# Self-Study: Two Helices Against a Lactoylglutathione Lyase

The target is lactoylglutathione lyase from Rhodobacterales, shown here as a sequence that may be only one domain of the protein. Enzymes of this family help cells dispose of toxic methylglyoxal.

Target sequence: MTAHTTAPAQPQMIFVNLPSTDIARARAFYAGLGFPFDERFCNSDSLMVGVSDTIHLMILDREKFASFSPCPVAPGGTVGALVCLSQPSAASVDAFVTRALVHGGRDNNKTQEAGDFMYGRSVCDPDGNVLEIMWMDVDRALKAWGMAA

The site combines three surfaces. A helix offers Asp94, Val97, Thr98, Leu101 and Val102; strands offer Glu113, Ala114, Tyr119 and Arg121; nearby loops add Thr111, Gly115 and Asp116. It is therefore greasy in one part and acidic in others.

The binder is a 92-residue minibinder that meets this site with two helices, called helix 1 and helix 2 below.

Starting binder: GLEKKLKRAAVQVDIDYKTLVGAIERRAARAEDVEEAVEDVKEDASKENLAVLKAHIESFKHASNQVVVTTKKFKEALEELKKQAEKVEASQ

Folding the sequences together gives this model.
Amino acid sequence: MTAHTTAPAQPQMIFVNLPSTDIARARAFYAGLGFPFDERFCNSDSLMVGVSDTIHLMILDREKFASFSPCPVAPGGTVGALVCLSQPSAASVDAFVTRALVHGGRDNNKTQEAGDFMYGRSVCDPDGNVLEIMWMDVDRALKAWGMAA
Amino acid sequence: GLEKKLKRAAVQVDIDYKTLVGAIERRAARAEDVEEAVEDVKEDASKENLAVLKAHIESFKHASNQVVVTTKKFKEALEELKKQAEKVEASQ
């Protein structure tokens, strides 16, 4: 077995920073949802949650989070951006929501759905960060709405 | 034209029908989840089993509400289709 002899080009990555007042509680939530962690970047004030090879959530202690911001941290009940994570099926969207509720999250009681091709829900983690969870069958969506060329 | 609007209304009815069917199916699935969680709690009322039960009850309530919402949308799409069909009929 031979390993690759050259490193592949690094794809662009995204790190989405989210604040927390209790890193251990956040860790229990994301672990309960089945997310892996990059332990090299986890400590008492931060948690790196792997969504995929190139997509990560950085859960940061509130003071550390604020230290990176040129503006005040948004107050509770307001939102400046929505994080939406994909799922392979409508059933897995519902399973994700159930696991979130079991592990200390909250259901935001919102559903986005259309036909037999789109289904999404919304939860909060224990710190109130919004996670939208969505499945879409793109081919069916394009056909149903007359967008397939 | 009148026929183009009729076709658009028919497409919307098909989409809303499938949305309603999906919502009904998900409500049924959530009802099964509640029943299973109830049986688990009857066997062992642990903190874990109670948390799972509460989560499924909440999910069933949400799914039930979505059936109500999607039924209303389907009814509205049917009324719009009926109106467009009457306009086409009147133009003949």

Every structure and every ranking here is computed; none has been measured. Each mutant is compared with the parent, the best-ranked design so far, and the starting binder is the first parent. Try to answer each question before reading on.

## Helix 1 and the acidic strand

Mutant 1 puts phenylalanine in place of Ile15 on helix 1 and tyrosine in place of His62 on helix 2. In the parent, Ile15 only grazes the target's Gly115, Ala144 and Trp145, while His62 packs against Asn109 and Arg121 and hydrogen-bonds to Thr111. Do larger aromatic rings help?

Prediction: the mutant ranks worse, and the parent stays. The model finds no dependable placement for it, so no new contacts can be read. Tyrosine is bulkier than histidine and may fit poorly, but the two edits cannot be separated.

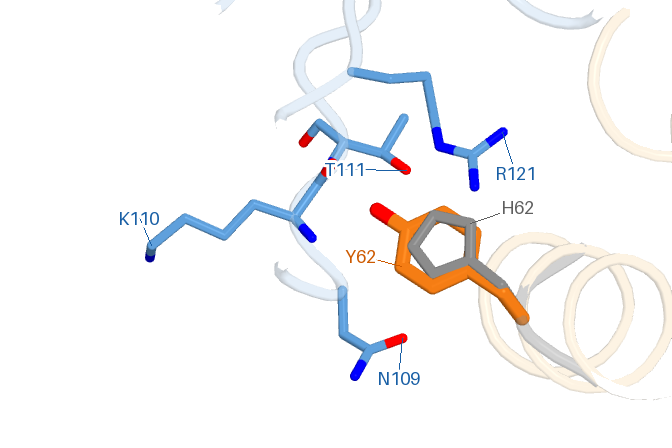
Tyrosine (orange) in place of His62 (gray), laid onto the parent's pose, near the target's Asn109, Lys110, Thr111 and Arg121 (blue). Only one of the repeated predictions is pictured each time, with dashes for its possible hydrogen bonds; the discussion ignores those that don't recur across predictions.

Mutant 2 puts alanine in place of Thr19 and glutamine in place of Arg26, both on helix 1. Thr19 packs on the target's Glu113, and its side chain hydrogen-bonds to the backbone of Gly115. Arg26 forms a salt bridge with Glu113 and packs on Tyr119. Can the parent spare these groups?

Prediction: the pair is expected to reduce affinity, so the parent is unchanged. The modelled pose is too uncertain to show replacement contacts. A plausible reason is that alanine cannot hydrogen-bond through its side chain and glutamine has no charge to offer Glu113.

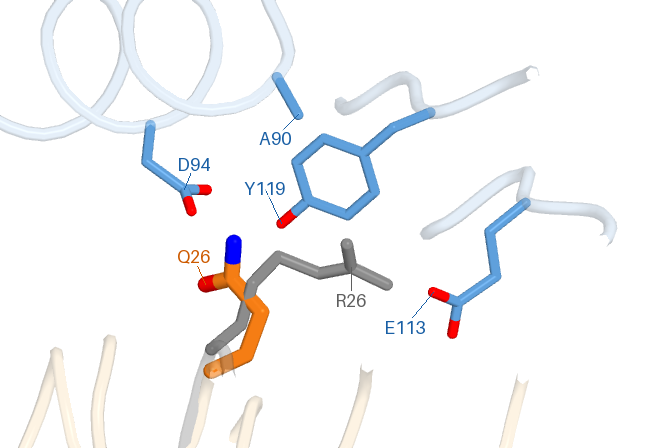
Glutamine in place of Arg26, laid onto the parent's pose, with the target's Ala90, Asp94, Glu113 and Tyr119.

Mutant 3 again puts glutamine in place of Arg26, now with aspartate in place of Ala55 on helix 2. Ala55 packs on the target's Leu101. What happens when the partner edit changes?

Prediction: deleterious, and the parent is kept. Again no trustworthy pose emerges. Aspartate probably suits greasy Leu101 badly, though the loss of arginine's charge could matter as much.

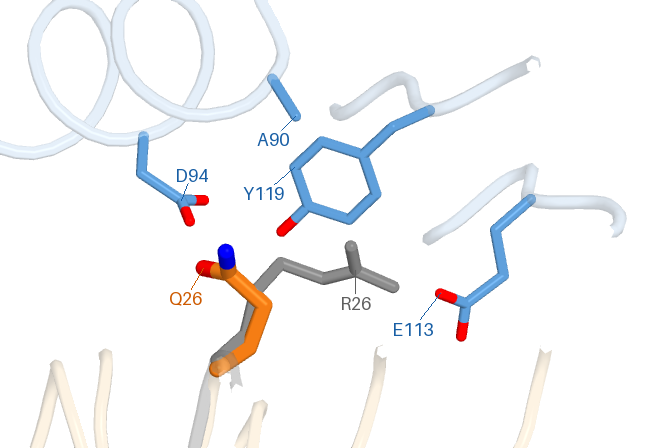
Glutamine in place of Arg26, laid onto the parent's pose, beside the target's Ala90, Asp94, Glu113 and Tyr119.

## The loop end of helix 1

Mutant 4 puts leucine in place of Lys18 and lysine in place of Ala23. Lys18 packs on the target's Gly115 and Asp116; Ala23 has no steady contact with the target. Does it matter which position carries the lysine?

Prediction: this mutant ranks worse than the parent, which remains in place. Its contacts cannot be read with confidence. Leucine gives up a positive charge near Asp116, a likely but unproven cause.

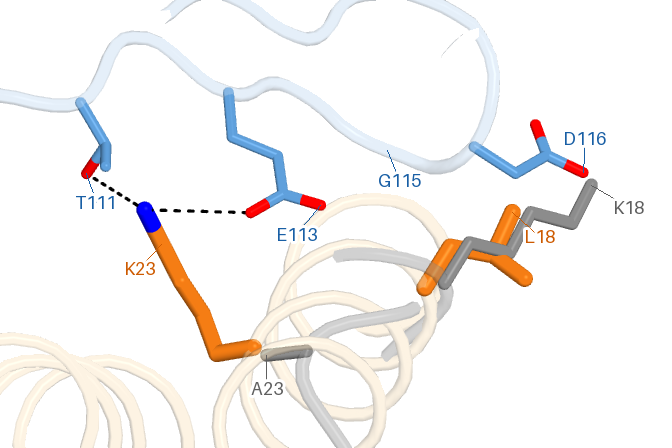
Leucine in place of Lys18 and lysine in place of Ala23, with the target's Thr111, Glu113, Gly115 and Asp116.

Mutant 5 puts arginine in place of Lys18 and tyrosine in place of Arg26. The first edit keeps the positive charge near the target's Asp116; the second removes the charge that pairs with Glu113 but brings an aromatic ring near Tyr119. Which effect prevails?

Prediction: affinity is expected to fall, and the parent holds its place. No reliable interface is modelled. Since Lys18 keeps its charge type, the missing charge at position 26 is the more obvious suspect, but the test does not isolate it.

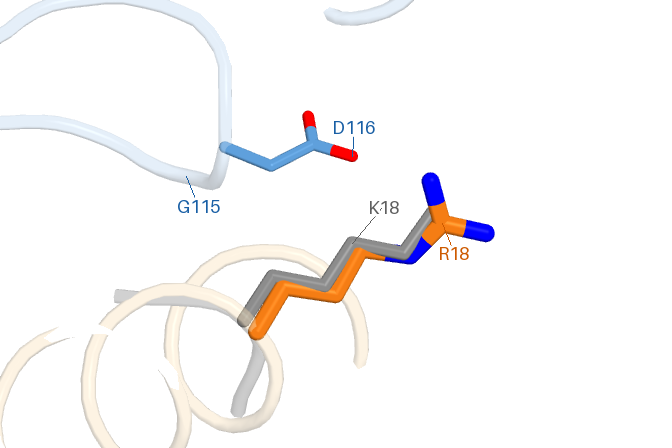
Arginine in place of Lys18, laid onto the parent's pose, facing the target's Gly115 and Asp116.

Mutant 6 puts tyrosine in place of Arg26 and glutamine in place of Arg30. In the parent, Arg26 pairs with the target's Glu113 and Arg30 forms a salt bridge with Asp94. Can neutral side chains stand in for both?

Prediction: deleterious; the parent does not change. The model cannot settle on a pose. Both edits remove a positive charge that faces an acid, which probably weakens the attraction.

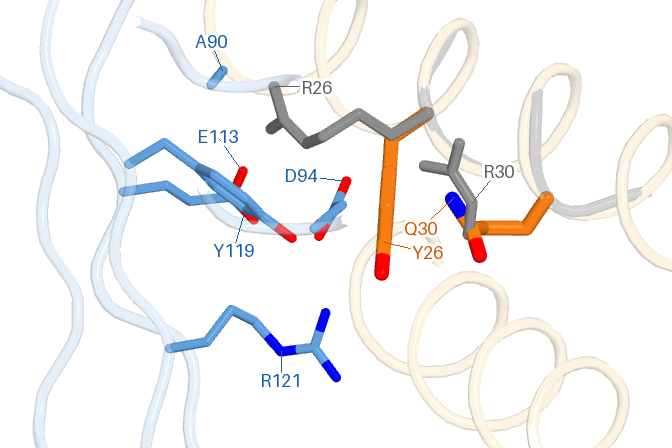
Tyrosine in place of Arg26 and glutamine in place of Arg30, laid onto the parent's pose, with the target's Ala90, Asp94, Glu113, Tyr119 and Arg121.

## Helix 2 and the greasy helix

Mutant 7 puts threonine in place of Ala55 and methionine in place of His56. Ala55 packs on the target's Leu101, and His56 packs on Thr98. Is there room for a larger residue and a greasier one?

Prediction: the mutant ranks worse, leaving the parent as it was. New contacts cannot be assigned. Threonine may be too large or too polar where alanine sat, but methionine could equally be at fault.

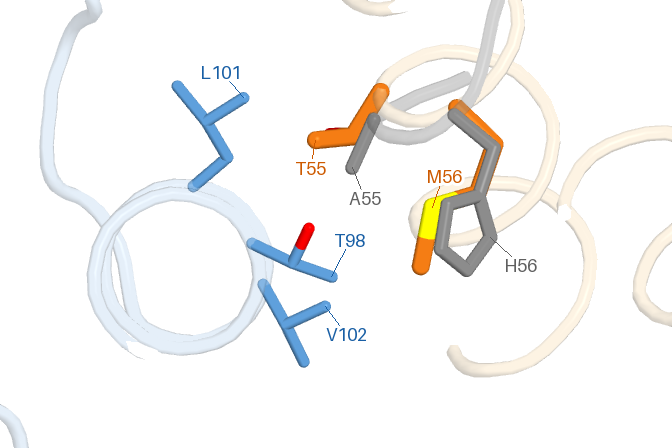
Threonine in place of Ala55 and methionine in place of His56, laid onto the parent's pose, by the target's Thr98, Leu101 and Val102.

Mutant 8 puts tyrosine in place of Arg26 and leucine in place of His62. His62 hydrogen-bonds to the target's Thr111 and packs on Asn109 and Arg121; Arg26 holds its salt bridge with Glu113. Can greasy contact replace polar contact?

Prediction: reduced affinity is expected, and the parent stays. The pose is not dependable. Leucine cannot hydrogen-bond through its side chain, and tyrosine lacks arginine's charge; either loss might explain the result.

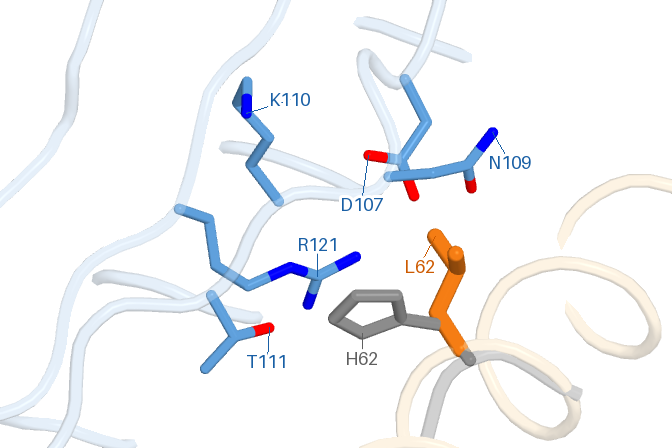
Leucine in place of His62, laid onto the parent's pose, near the target's Asp107, Asn109, Lys110, Thr111 and Arg121.

Mutant 9 puts leucine in place of Val11 on helix 1 and methionine in place of Ser59 on helix 2. Val11 only brushes the target's Ala144, and Ser59 makes slight contact with Thr98 and Leu101. Do these weakly engaged positions have more to give?

Prediction: strongly beneficial. The mutant ranks far better and becomes the new parent. Met59 now packs on the target's Asp94, Val97, Thr98 and Leu101, whereas Leu11 has no steady contact. The long, greasy methionine is the likelier source of the gain, although the edits are not tested apart.

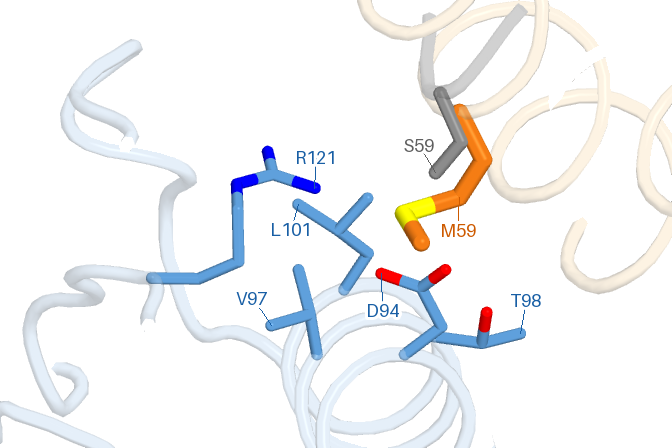
Methionine in place of Ser59, with the target's Asp94, Val97, Thr98, Leu101 and Arg121.

Mutant 10 starts from that parent and puts glutamine in place of Glu58 and arginine in place of Gln66, both on helix 2. Glu58 lightly touches the target's Leu101; Gln66 packs on Thr111 and hydrogen-bonds to Glu113. Is it useful to drop one negative charge and add a positive one?

Prediction: the mutant ranks better and becomes the parent. Arg66 still packs on Thr111 and now forms a salt bridge with Glu113, while Gln58 packs on Leu101. Thr19 also gains contact with Ala114, and His62 loses its packing on Asn109. Opposite charges at Arg66 and Glu113 offer a reasonable explanation, but Gln58 may contribute.

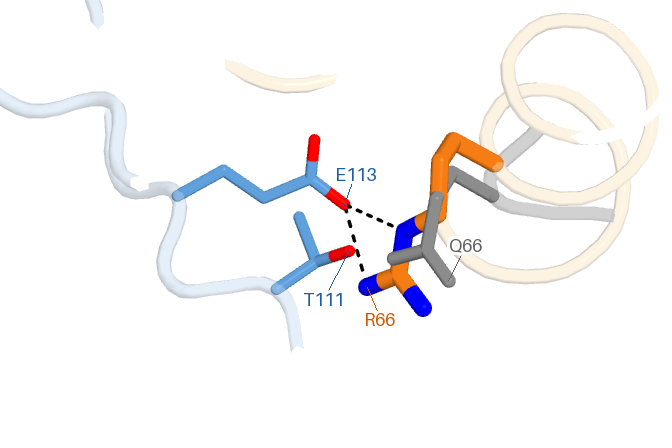
Arginine in place of Gln66, with the target's Thr111 and Glu113.

## Both helices together

Mutant 11 puts histidine in place of Lys18 and phenylalanine in place of Met59. Lys18 packs on the target's Gly115 and Asp116; Met59 covers Asp94, Val97, Thr98 and Leu101. Is any large greasy residue good enough at position 59?

Prediction: strongly deleterious, so the parent is retained. No confident contacts survive to be compared. Phenylalanine's rigid ring may not fit where flexible methionine does, though the histidine edit clouds the reading.

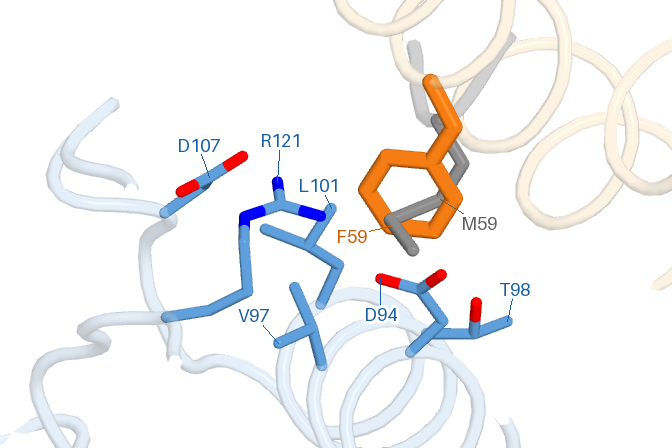
Phenylalanine in place of Met59, with the target's Asp94, Val97, Thr98, Leu101, Asp107 and Arg121.

Mutant 12 puts glutamate in place of Arg8 on helix 1 and glutamate in place of Lys87 on helix 2. Neither original residue has a steady contact with the target. Does reversing two charges matter here?

Prediction: neutral. The mutant ranks about level with the parent, which is not replaced. Neither glutamate gains a steady contact, which fits the lack of change.

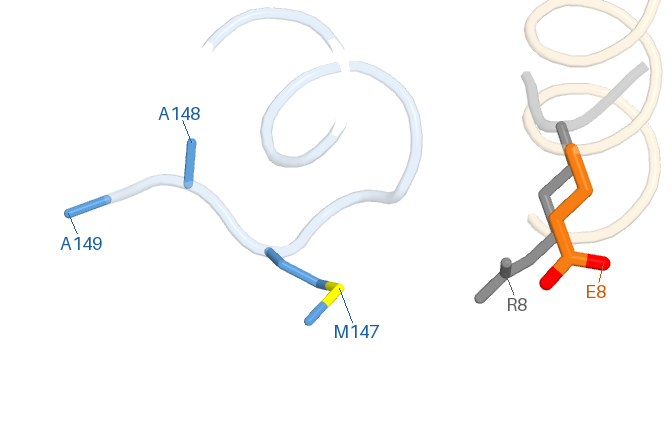
Glutamate in place of Arg8, with the target's Met147, Ala148 and Ala149.

Mutant 13 puts lysine in place of Thr19 and serine in place of Met59. Thr19 packs on the target's Glu113 and Ala114 and hydrogen-bonds to the backbone of Gly115; Met59 covers the greasy helix. What do a longer residue at one site and a shorter one at the other do?

Prediction: a large loss of affinity is expected, and the parent stands. The modelled pose is unreliable. Serine is too small and polar to replace methionine's greasy contact, a likely contributor alongside the lysine edit.

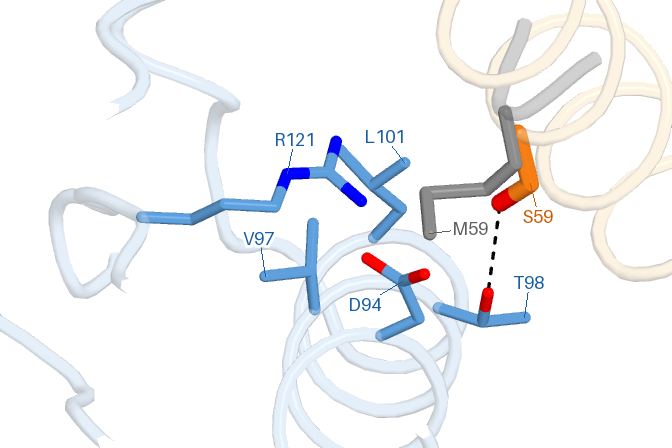
Serine in place of Met59, with the target's Asp94, Val97, Thr98, Leu101 and Arg121.

Mutant 14 puts leucine in place of Lys18 and isoleucine in place of Ala55. Lys18 packs on the target's Gly115 and Asp116, and Ala55 on Leu101. Does extra greasy surface help at both places?

Prediction: the mutant ranks worse, and the parent is kept. This time the contacts are readable. Leu18 still packs on Gly115 and Asp116, and Ile55 reaches both Leu101 and Val102, but Val52 loses Val102 and Gln58 loses Leu101. The bulkier isoleucine may simply displace its neighbors; the contacts alone do not settle the matter.

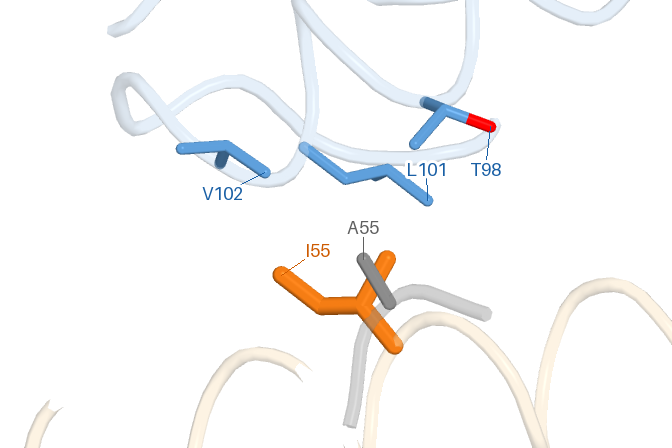
Isoleucine in place of Ala55, with the target's Thr98, Leu101 and Val102.

Mutant 15 puts valine in place of Leu11 and phenylalanine in place of Arg26. Leu11 has no steady target contact; Arg26 pairs with Glu113 and packs on Tyr119. Could an aromatic ring beside Tyr119 make up for the lost charge?

Prediction: strongly deleterious, with no change of parent. No firm pose is found. Phenylalanine cannot form the salt bridge with Glu113, which probably matters, though the valine edit is not ruled out.

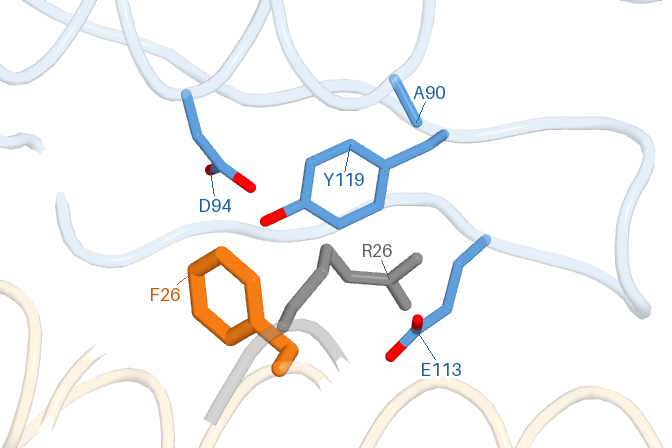
Phenylalanine in place of Arg26, with the target's Ala90, Asp94, Glu113 and Tyr119.

Mutant 16 puts asparagine in place of Arg26 and asparagine in place of Arg66. Both arginines form salt bridges with the target's Glu113, one from each helix. Can short polar residues do the same work?

Prediction: the mutant ranks far worse, and the parent remains. Its contacts cannot be read with confidence. Asparagine is shorter and uncharged, so both salt bridges are probably lost.

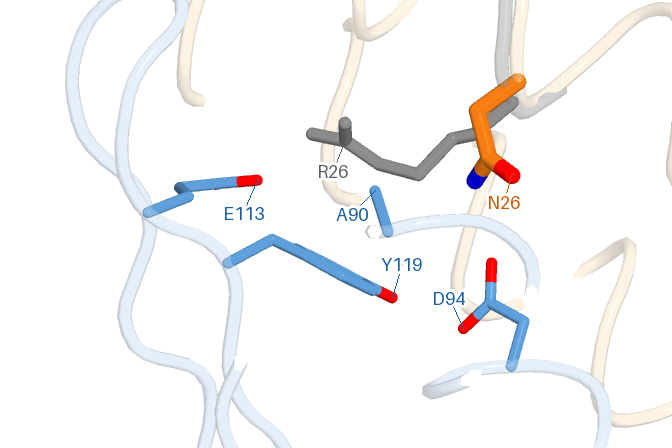
Asparagine in place of Arg26, laid onto the parent's pose, with the target's Ala90, Asp94, Glu113 and Tyr119.

## What this target wants from a binder

The best-ranked design is the parent left standing after mutant 16. It carries Leu11, Gln58, Met59 and Arg66, and is predicted to rank far better than the starting binder. Whether it truly binds is unknown.

Final binder: GLEKKLKRAALQVDIDYKTLVGAIERRAARAEDVEEAVEDVKEDASKENLAVLKAHIQMFKHASNRVVVTTKKFKEALEELKKQAEKVEASQ

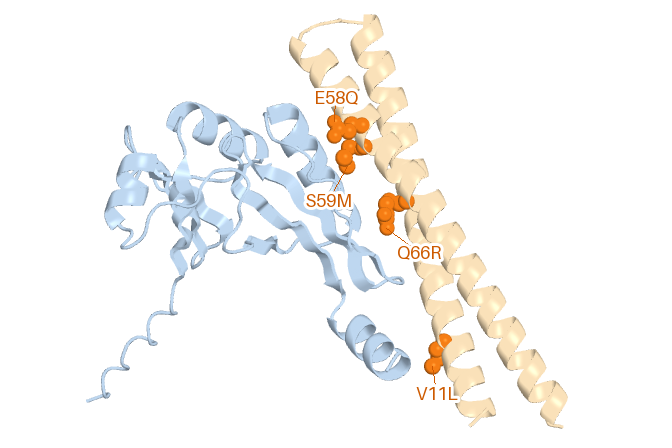
The whole final complex, with the target in pale blue, the binder in pale orange and the side chains that differ from the start as orange spheres.

The predictions favor positive charge facing the target's acids. Arg26 is the most consistent case: glutamine, tyrosine, phenylalanine and asparagine all accompany worse rankings, although always beside another edit. Arg66 appears to share Glu113 usefully, and Arg30 faces Asp94. Lys18 also seems worth keeping near Asp116, but its edits never stand alone.

Against the greasy helix, the predictions favor a long, flexible, greasy residue at position 59. Methionine arrives with the largest gain, and the mutants with phenylalanine or serine there fall far behind. Position 55 seems to want a small residue, since aspartate, threonine and isoleucine all appear in worse-ranked mutants.

Small, polar Thr19 and mid-sized, polar His62 look best left alone, with the same caution about paired edits. The designs to avoid, on this evidence, are those that strip charge facing Glu113, crowd Ala55 or shorten Met59. Charge changes at positions 8 and 87, away from steady contact, are expected to matter little.